Client: The target is the phage gp6-like head-tail connector protein from Lactobacillales: MNVEVIVTDELLKKFKARMKIFHTAEDDDLKDILAASKRDVLSLVGSTAETDERTTELILNRSRYVYNDRLEFFHEHFQSIIFDLSLEYATDLDGDVDADQSTV

The starting nanobody, numbered sequentially along its chain, is: EVQLVESGGGVVQPGGSLRLSCAASGFTNPIKTMYWYRQAAGIERELIASIRDDGSANYVDSVKGRFTISRDNSENTMYLQMNSLRAEDTGLYYCAAREPEGSSYRRRYWGQGTLVTVSS

Here is the predicted structure of the unmutated complex.
């Protein structure tokens, strides 16, 4: 199932630079990879974390793992940062409705 | 079980043509993107062309105008028509396809490769 997400040209350019991809022959596929990574990362850390730089790095790293056929290792490698982000964004309201988050 | 099987490789003279095929089986959903890669001796495998399920095709500069990628979605088969072949086209040609959306690992599957030798 495809949740609609937006992959900007800037994100694609950043990913290609990181992967040292200098041609355009797979750009549509790379956008698909990035879109899937964005959807999965946001489902793990929360959609309100979308603008956080750490979320962007997770998207780029998940996409790198997909591209290199290593996706099965992504979650275990990044579980600390995924967990930290998910806790940080677990509060939905200003004023920390769940001020007692430490009990979880 | 997902399998990709290439065929059509062989020995050809410079300026000649070959048509490679890649038959895909075992995918539970339609394949979105299929790829051709080439590996020359001592060099890393490189992408040369890709094609999406809607037929849109893309090529690296070194093969543009000489190679044509196509696919038949009803048979889950991809083709590479290689014209005006040169010695530098010699190498092992792999097809690849990525697991459809919804797969946990979205792994790219590879064929075993088919050898193309361009020599006099």
């Amino acid at each position: 199932m495809n949740v609609e997400v937006i992959v900007t040209d800037e994100l694609l350019k950043k990913f290609k630079a990181r992967m040292k991809i200098f041609h355009t022959a797979e750009d549509d596929d790379l956008k698909d990879i990035l879109a899937a990574s964005k959807r999965d990362v946001l489902s793990l850390v929360g959609s309100t974390a979308e603008t956080d730089e750490r979320t962007t790095e997770l998207i780029l790293n998940r996409s790198r793992y997909v591209y290199n056929d290593r996706l099965e290792f992504f979650h275990e490698h990044f579980q600390s940062i995924i967990f930290d982000l998910s806790l940080e964004y677990a509060t939905d309201l200003d004023g920390d409705v769940d001020a007692d988050q430490s009990t979880v | 079980e997902v399998q990709l099987v290439e065929s059509g490789g062989g020995v050809v003279q410079p300026g000649g043509s070959l048509r490679l095929s890649c038959a895909a089986s075992g995918f539970t959903n339609p394949i979105k993107t299929m790829y051709w890669y080439r590996q020359a001796a001592g060099i890393e495998r490189e992408l040369i062309a890709s094609i999406r399920d809607d037929g849109s095709a893309n090529y690296v500069d070194s093969v543009k105008g000489r190679f044509t990628i196509s696919r038949d979605n009803s048979e889950n088969t991809m083709y590479l028509q290689m014209n005006s072949l040169r010695a530098e086209d010699t190498g092992l040609y792999y097809c690849a396809a990525r697991e459809p959306e919804g797969s946990s690992y979205r792994r790219r599957y590879w064929g075993q490769g088919t050898l193309v030798t361009v020599s006099s």

Consultant: All structures and outcomes here are computed predictions, untested by experiment.

Client: What do you predict K32I/Y35S/R106W does to target engagement?

Consultant: Probably no change, so the baseline stays. The binder's Ser35 gives up tyrosine's hydrogen bond to target Asp29, while its Trp106 rests against target Ile33 and Val66. Binder Arg52 and Arg98 pick up salt bridges to Asp29, so gains may offset losses.

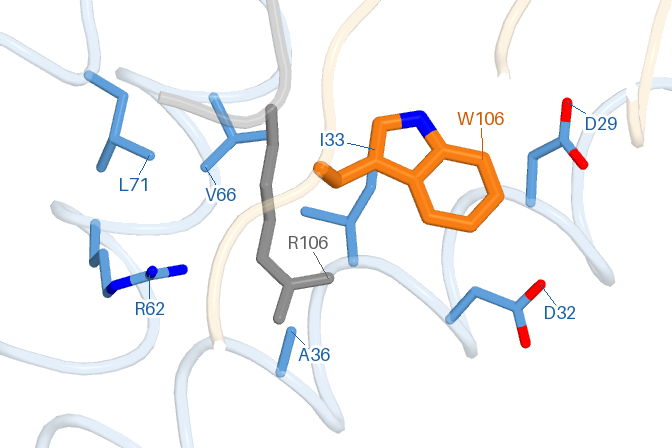
R106W, with the old side chain gray, the new one orange, and target residues including Ile33, Arg62 and Val66 blue. In every panel, a dashed line is a polar contact in that particular model; the description keeps to bonds found in a majority of the models.

Client: What consequence should R106L alone have for binding?

Consultant: Essentially none is predicted, and it is not kept. Leucine removes a positive charge near target Arg62 but only grazes Val66. Binder Arg98 also loses its bonds to target Val66 and Asp69, perhaps cancelling any relief from repulsion.

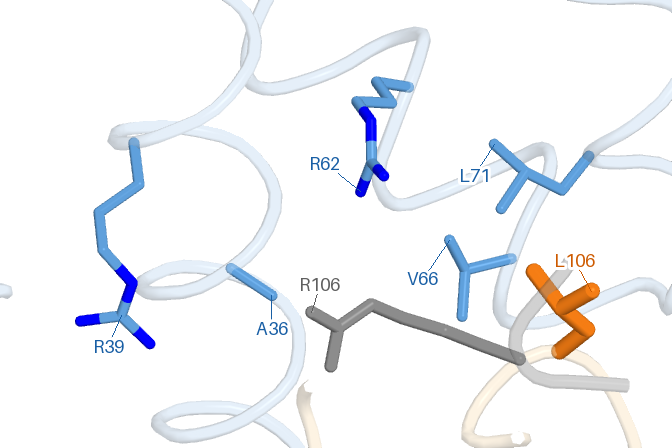
R106L beside target Ala36, Arg62 and Val66.

Client: Is predicted binding preserved, improved or reduced following N58G?

Consultant: Improved, and this mutant becomes the baseline. In CDR2, Asn58 lies against target Ala25, which glycine hardly reaches, and binder Arg52 loses a hydrogen bond to the target's Asp28 backbone. The contacts don't explain the gain.

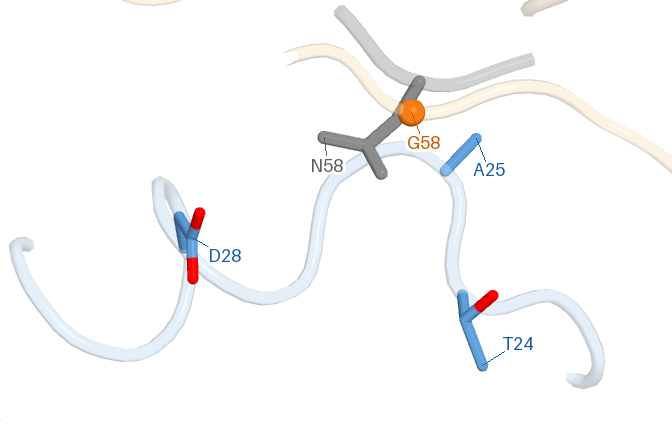
N58G near target Thr24, Ala25 and Asp28.

Client: Does I31P/K32Y/S103G weaken or strengthen the modelled association?

Consultant: It weakens it in the prediction, so the baseline stands. Binder Lys32 only brushes target Asp32, and none of the new residues makes lasting contact. Altered loop shape or lost positive charge could be responsible, but the changes can't be separated.

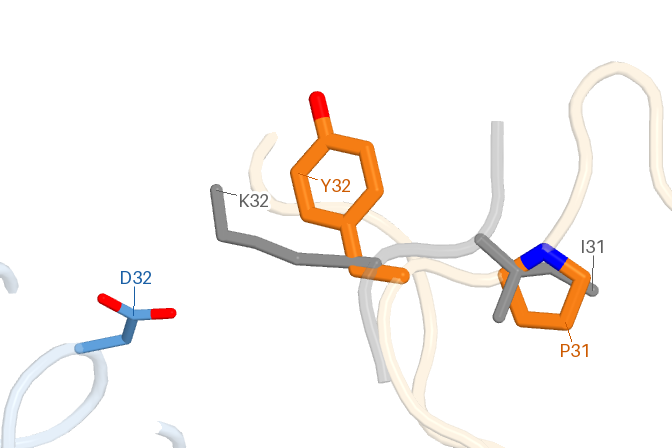
K32Y and I31P with target Asp32.

Client: What is the forecast for engagement with Y35I/R52K/R107K?

Consultant: Probably much weaker, and the mutant is dropped. Binder Lys52 retains arginine's contacts with target Asp28 and Asp32. However, Ile35 cannot hydrogen-bond to target Asp29, and Lys107 lacks the old salt bridge to target Glu72. Losing these polar links together may explain the fall.

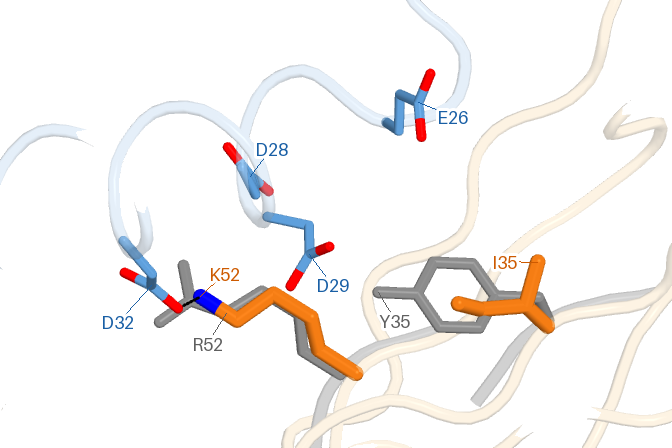
R52K and Y35I among target Glu26, Asp28, Asp29 and Asp32.

Client: How is Y105N expected to affect binding?

Consultant: Predicted binding is about the same, leaving the baseline in place. Binder residue 105 no longer leans on target Glu72, while its neighbour Arg106 gains contact with target Leu71. The ring seems dispensable in this arrangement of CDR3.

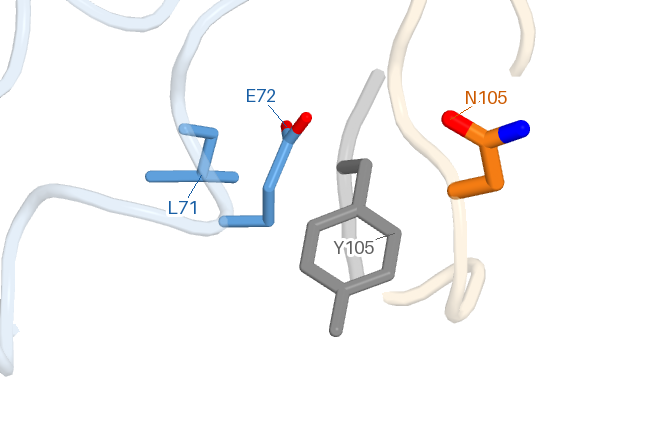
Y105N beside target Leu71 and Glu72.

Client: Would G55Q preserve, improve or reduce computed binding?

Consultant: It is predicted to preserve it, and is not adopted. Neither glycine nor glutamine at this CDR2 position holds any contact with the target.

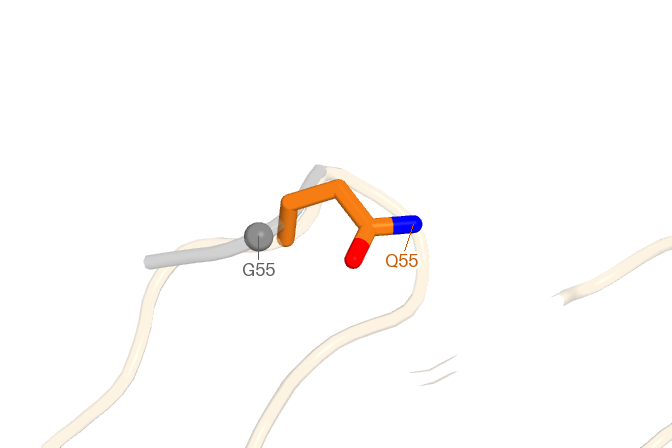
G55Q, with no target residue close enough to draw.

Client: Should R106Y/R107E/R108E strengthen or weaken the association?

Consultant: The modelled association weakens, so the arginines stay. Binder Arg107 and Arg108 pair with target Glu72 and Asp69, acids that glutamates would be expected to repel. The mutant sits differently, with its Tyr106 against target Phe78 and Ile81 and its Glu108 hydrogen-bonded to target Ser80.

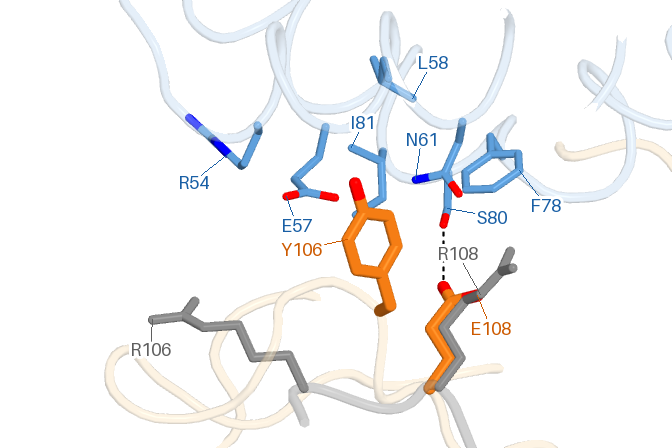
R106Y and R108E near target Phe78, Ser80 and Ile81, with the old binder laid onto the new pose.

Client: What do you predict for engagement after T33S?

Consultant: Probably stronger engagement, and the change joins N58G in the baseline. In CDR1, serine keeps threonine's hydrogen bond to target Asp29 without pressing against it, and binder Arg52 gains a salt bridge to that aspartate. Removing the methyl group may make room for this pairing.

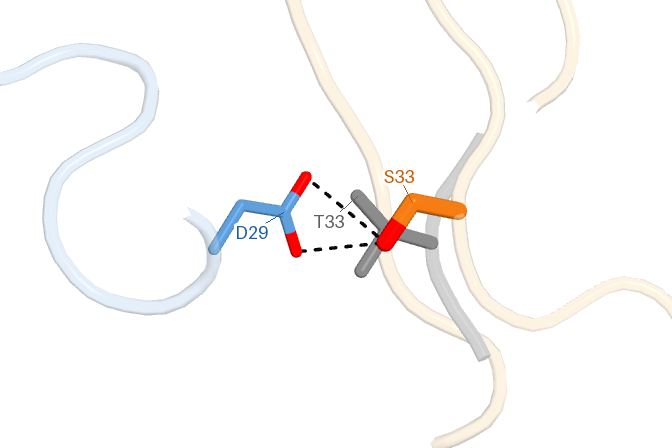
T33S next to target Asp29.

Client: What consequence would S56K/P100W/R106L have?

Consultant: Predicted binding becomes much stronger, and all three changes are carried forward. Binder Lys56 forms a salt bridge with target Asp28, which serine scarcely reaches. Trp100 covers target Asp32 and Ala36, where proline has no lasting contact, and Leu106 settles on target Ile33 in place of arginine's glancing contacts.

Elsewhere in CDR3, the backbones of Ser103 and Ser104 hydrogen-bond to target Arg39 and Arg62 respectively, and Tyr105 moves from target Glu72 to Val66, although Arg98 loses its bonds. The loop appears to fit the helices' nonpolar patch better. No single change earns the credit, and R106L alone makes no difference on the starting design.

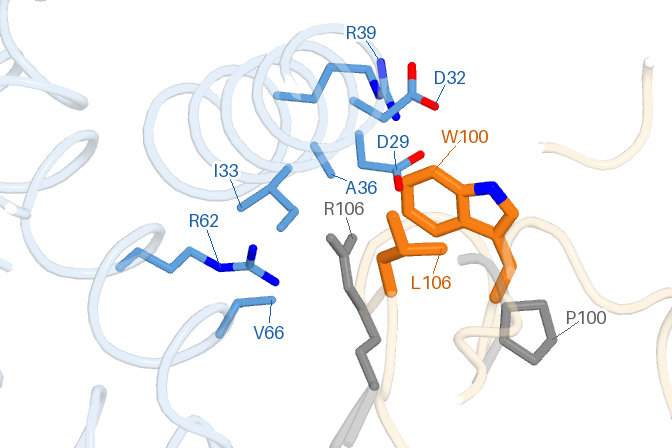
R106L and P100W with target residues including Asp32, Ile33 and Ala36.

Client: Is modelled binding preserved, improved or reduced following S104G?

Consultant: Greatly reduced in the prediction, so serine stays. Binder Ser104 holds target Arg62 through both backbone and side chain, whereas glycine merely skims target Ala36. Binder Trp100, Tyr105 and Leu106 all lose nonpolar contacts too, suggesting that serine steadies the whole loop.

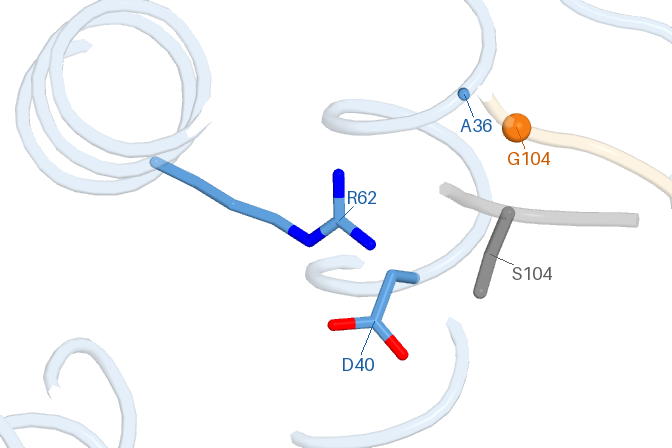
S104G near target Ala36, Asp40 and Arg62.

Client: Does S33R weaken or strengthen the predicted association?

Consultant: It is expected to weaken it sharply and is rejected. Arginine replaces serine's hydrogen bond to target Asp29 with a salt bridge, but binder Arg52 loses its own bridge there and its bond to the target's Asp28 backbone. The longer side chain probably crowds Arg52.

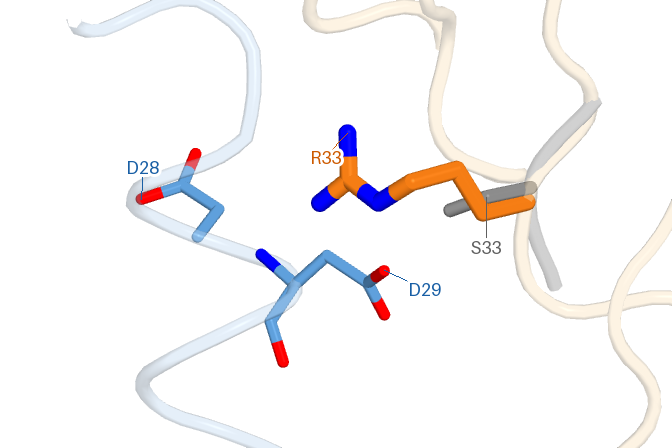
S33R beside target Asp28 and Asp29.

Client: What is your prediction for engagement with Y35K?

Consultant: Probably weaker, so the binder keeps Tyr35. Lysine forms salt bridges with target Glu26 and Asp29, replacing tyrosine's packing and hydrogen bond at Asp29. Yet binder Ser50, Ser104 and Leu106 lose contacts with target Ala25, Arg62 and Ile33, so the new pairing may disturb the wider fit.

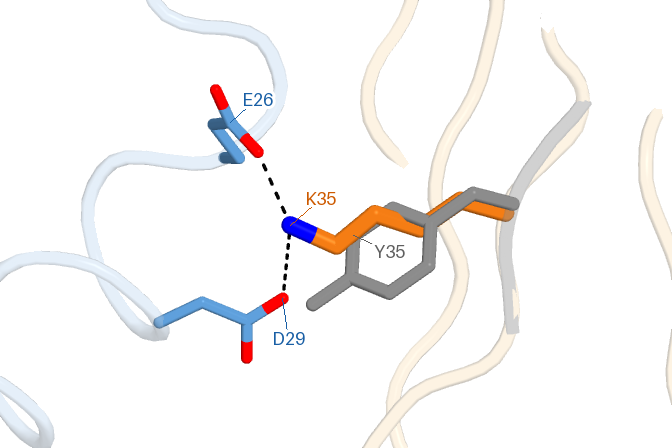
Y35K with target Glu26 and Asp29.

Client: What should S33Y do to binding?

Consultant: Computed binding becomes far weaker, and Ser33 remains. Tyrosine hydrogen-bonds to target Asp32 and the backbone of Asp28 and Asp29. Binder Arg52 shifts to a salt bridge with Asp28, again losing its Asp29 bridge and backbone bond. As with arginine, bulk here seems to cost more than the added bonds return.

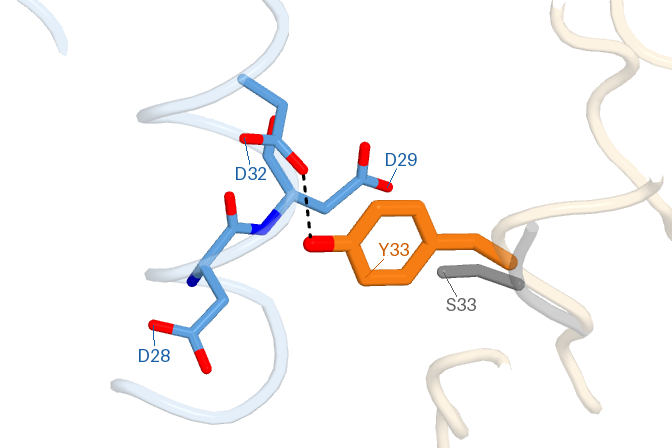
S33Y among target Asp28, Asp29 and Asp32.

Client: Is binding expected to be preserved, improved or reduced with K56Y?

Consultant: Reduced, by prediction, and the baseline holds. Binder Lys56 pairs with target Asp28, while tyrosine barely meets it. With no other contacts shifting, the lost charge pair is the likely cause.

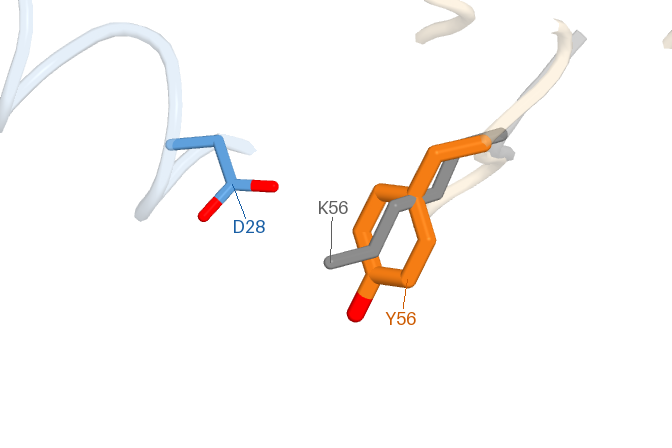
K56Y next to target Asp28.

Client: Would Y105R strengthen or weaken the modelled association?

Consultant: It is predicted to weaken it greatly, so tyrosine is retained. Binder Tyr105 now lies across target Val66 and Leu71, a nonpolar surface that presumably suits a ring better than a charge. Arginine only brushes Leu71, and binder Trp100, Ser103 and Trp110 also lose contacts. The tolerated Y105N belongs to an earlier baseline, where the ring rests on target Glu72.

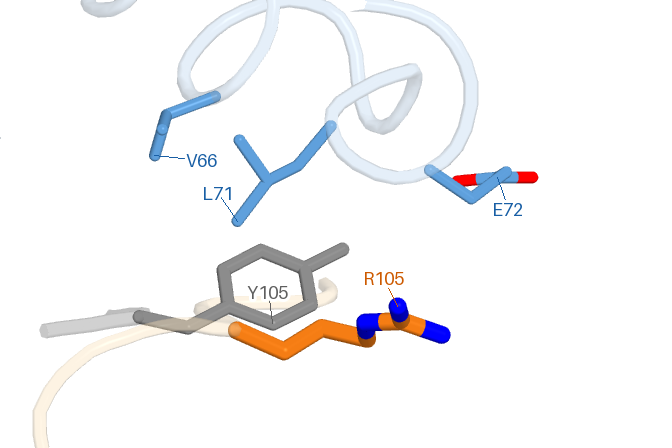
Y105R near target Val66, Leu71 and Glu72.

Client: What engagement do you predict for R52S/R98M/R108N?

Consultant: Probably far weaker, and the mutant is discarded. It removes binder Arg52's salt bridges to target Asp29 and Asp32 and Arg108's to target Asp69, along with the lightly engaged Arg98. The mutant cannot be placed reliably on the target, so lost charge pairing is only an inference.

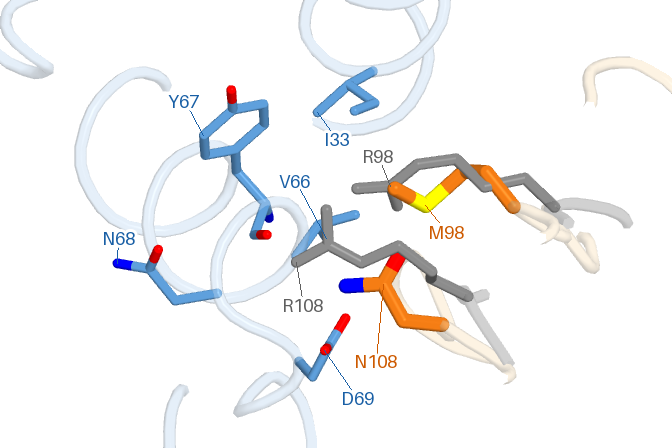
R108N and R98M near target Val66, Tyr67 and Asp69, with the mutant laid onto the earlier design's pose.

Client: Which design comes out best overall?

Consultant: The one carrying T33S/S56K/N58G/P100W/R106L, predicted to bind far better than the start, with a confidently modelled interface: EVQLVESGGGVVQPGGSLRLSCAASGFTNPIKSMYWYRQAAGIERELIASIRDDGKAGYVDSVKGRFTISRDNSENTMYLQMNSLRAEDTGLYYCAAREWEGSSYLRRYWGQGTLVTVSS

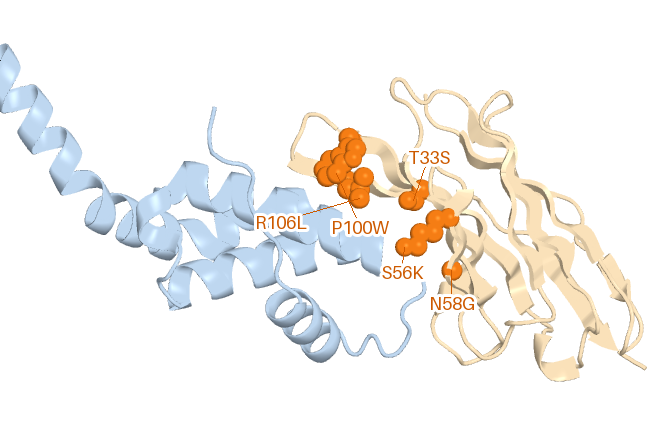
The final complex, with the target pale blue, the binder pale orange and side chains that differ from the start as orange spheres.

Client: What does this target want from a binder?

Consultant: The predictions favor positive charges placed against its acids: binder Arg52 at target Asp29 and Asp32, Lys56 at target Asp28, and Arg108 at target Asp69. Beside Asp29 they favor a small hydrogen-bonding serine at binder position 33, with tyrosine preferred over lysine at 35.

In CDR3 they favor aromatic or nonpolar side chains, with Trp100, Tyr105 and Leu106 covering target Ile33, Ala36, Val66 and Leu71, and they favor Ser104 tying the loop to target Arg62. They argue against bulk at binder position 33, glycine at 104, arginine at 105 and replacing interface arginines in groups. An added salt bridge appears not to pay when it displaces neighbouring contacts.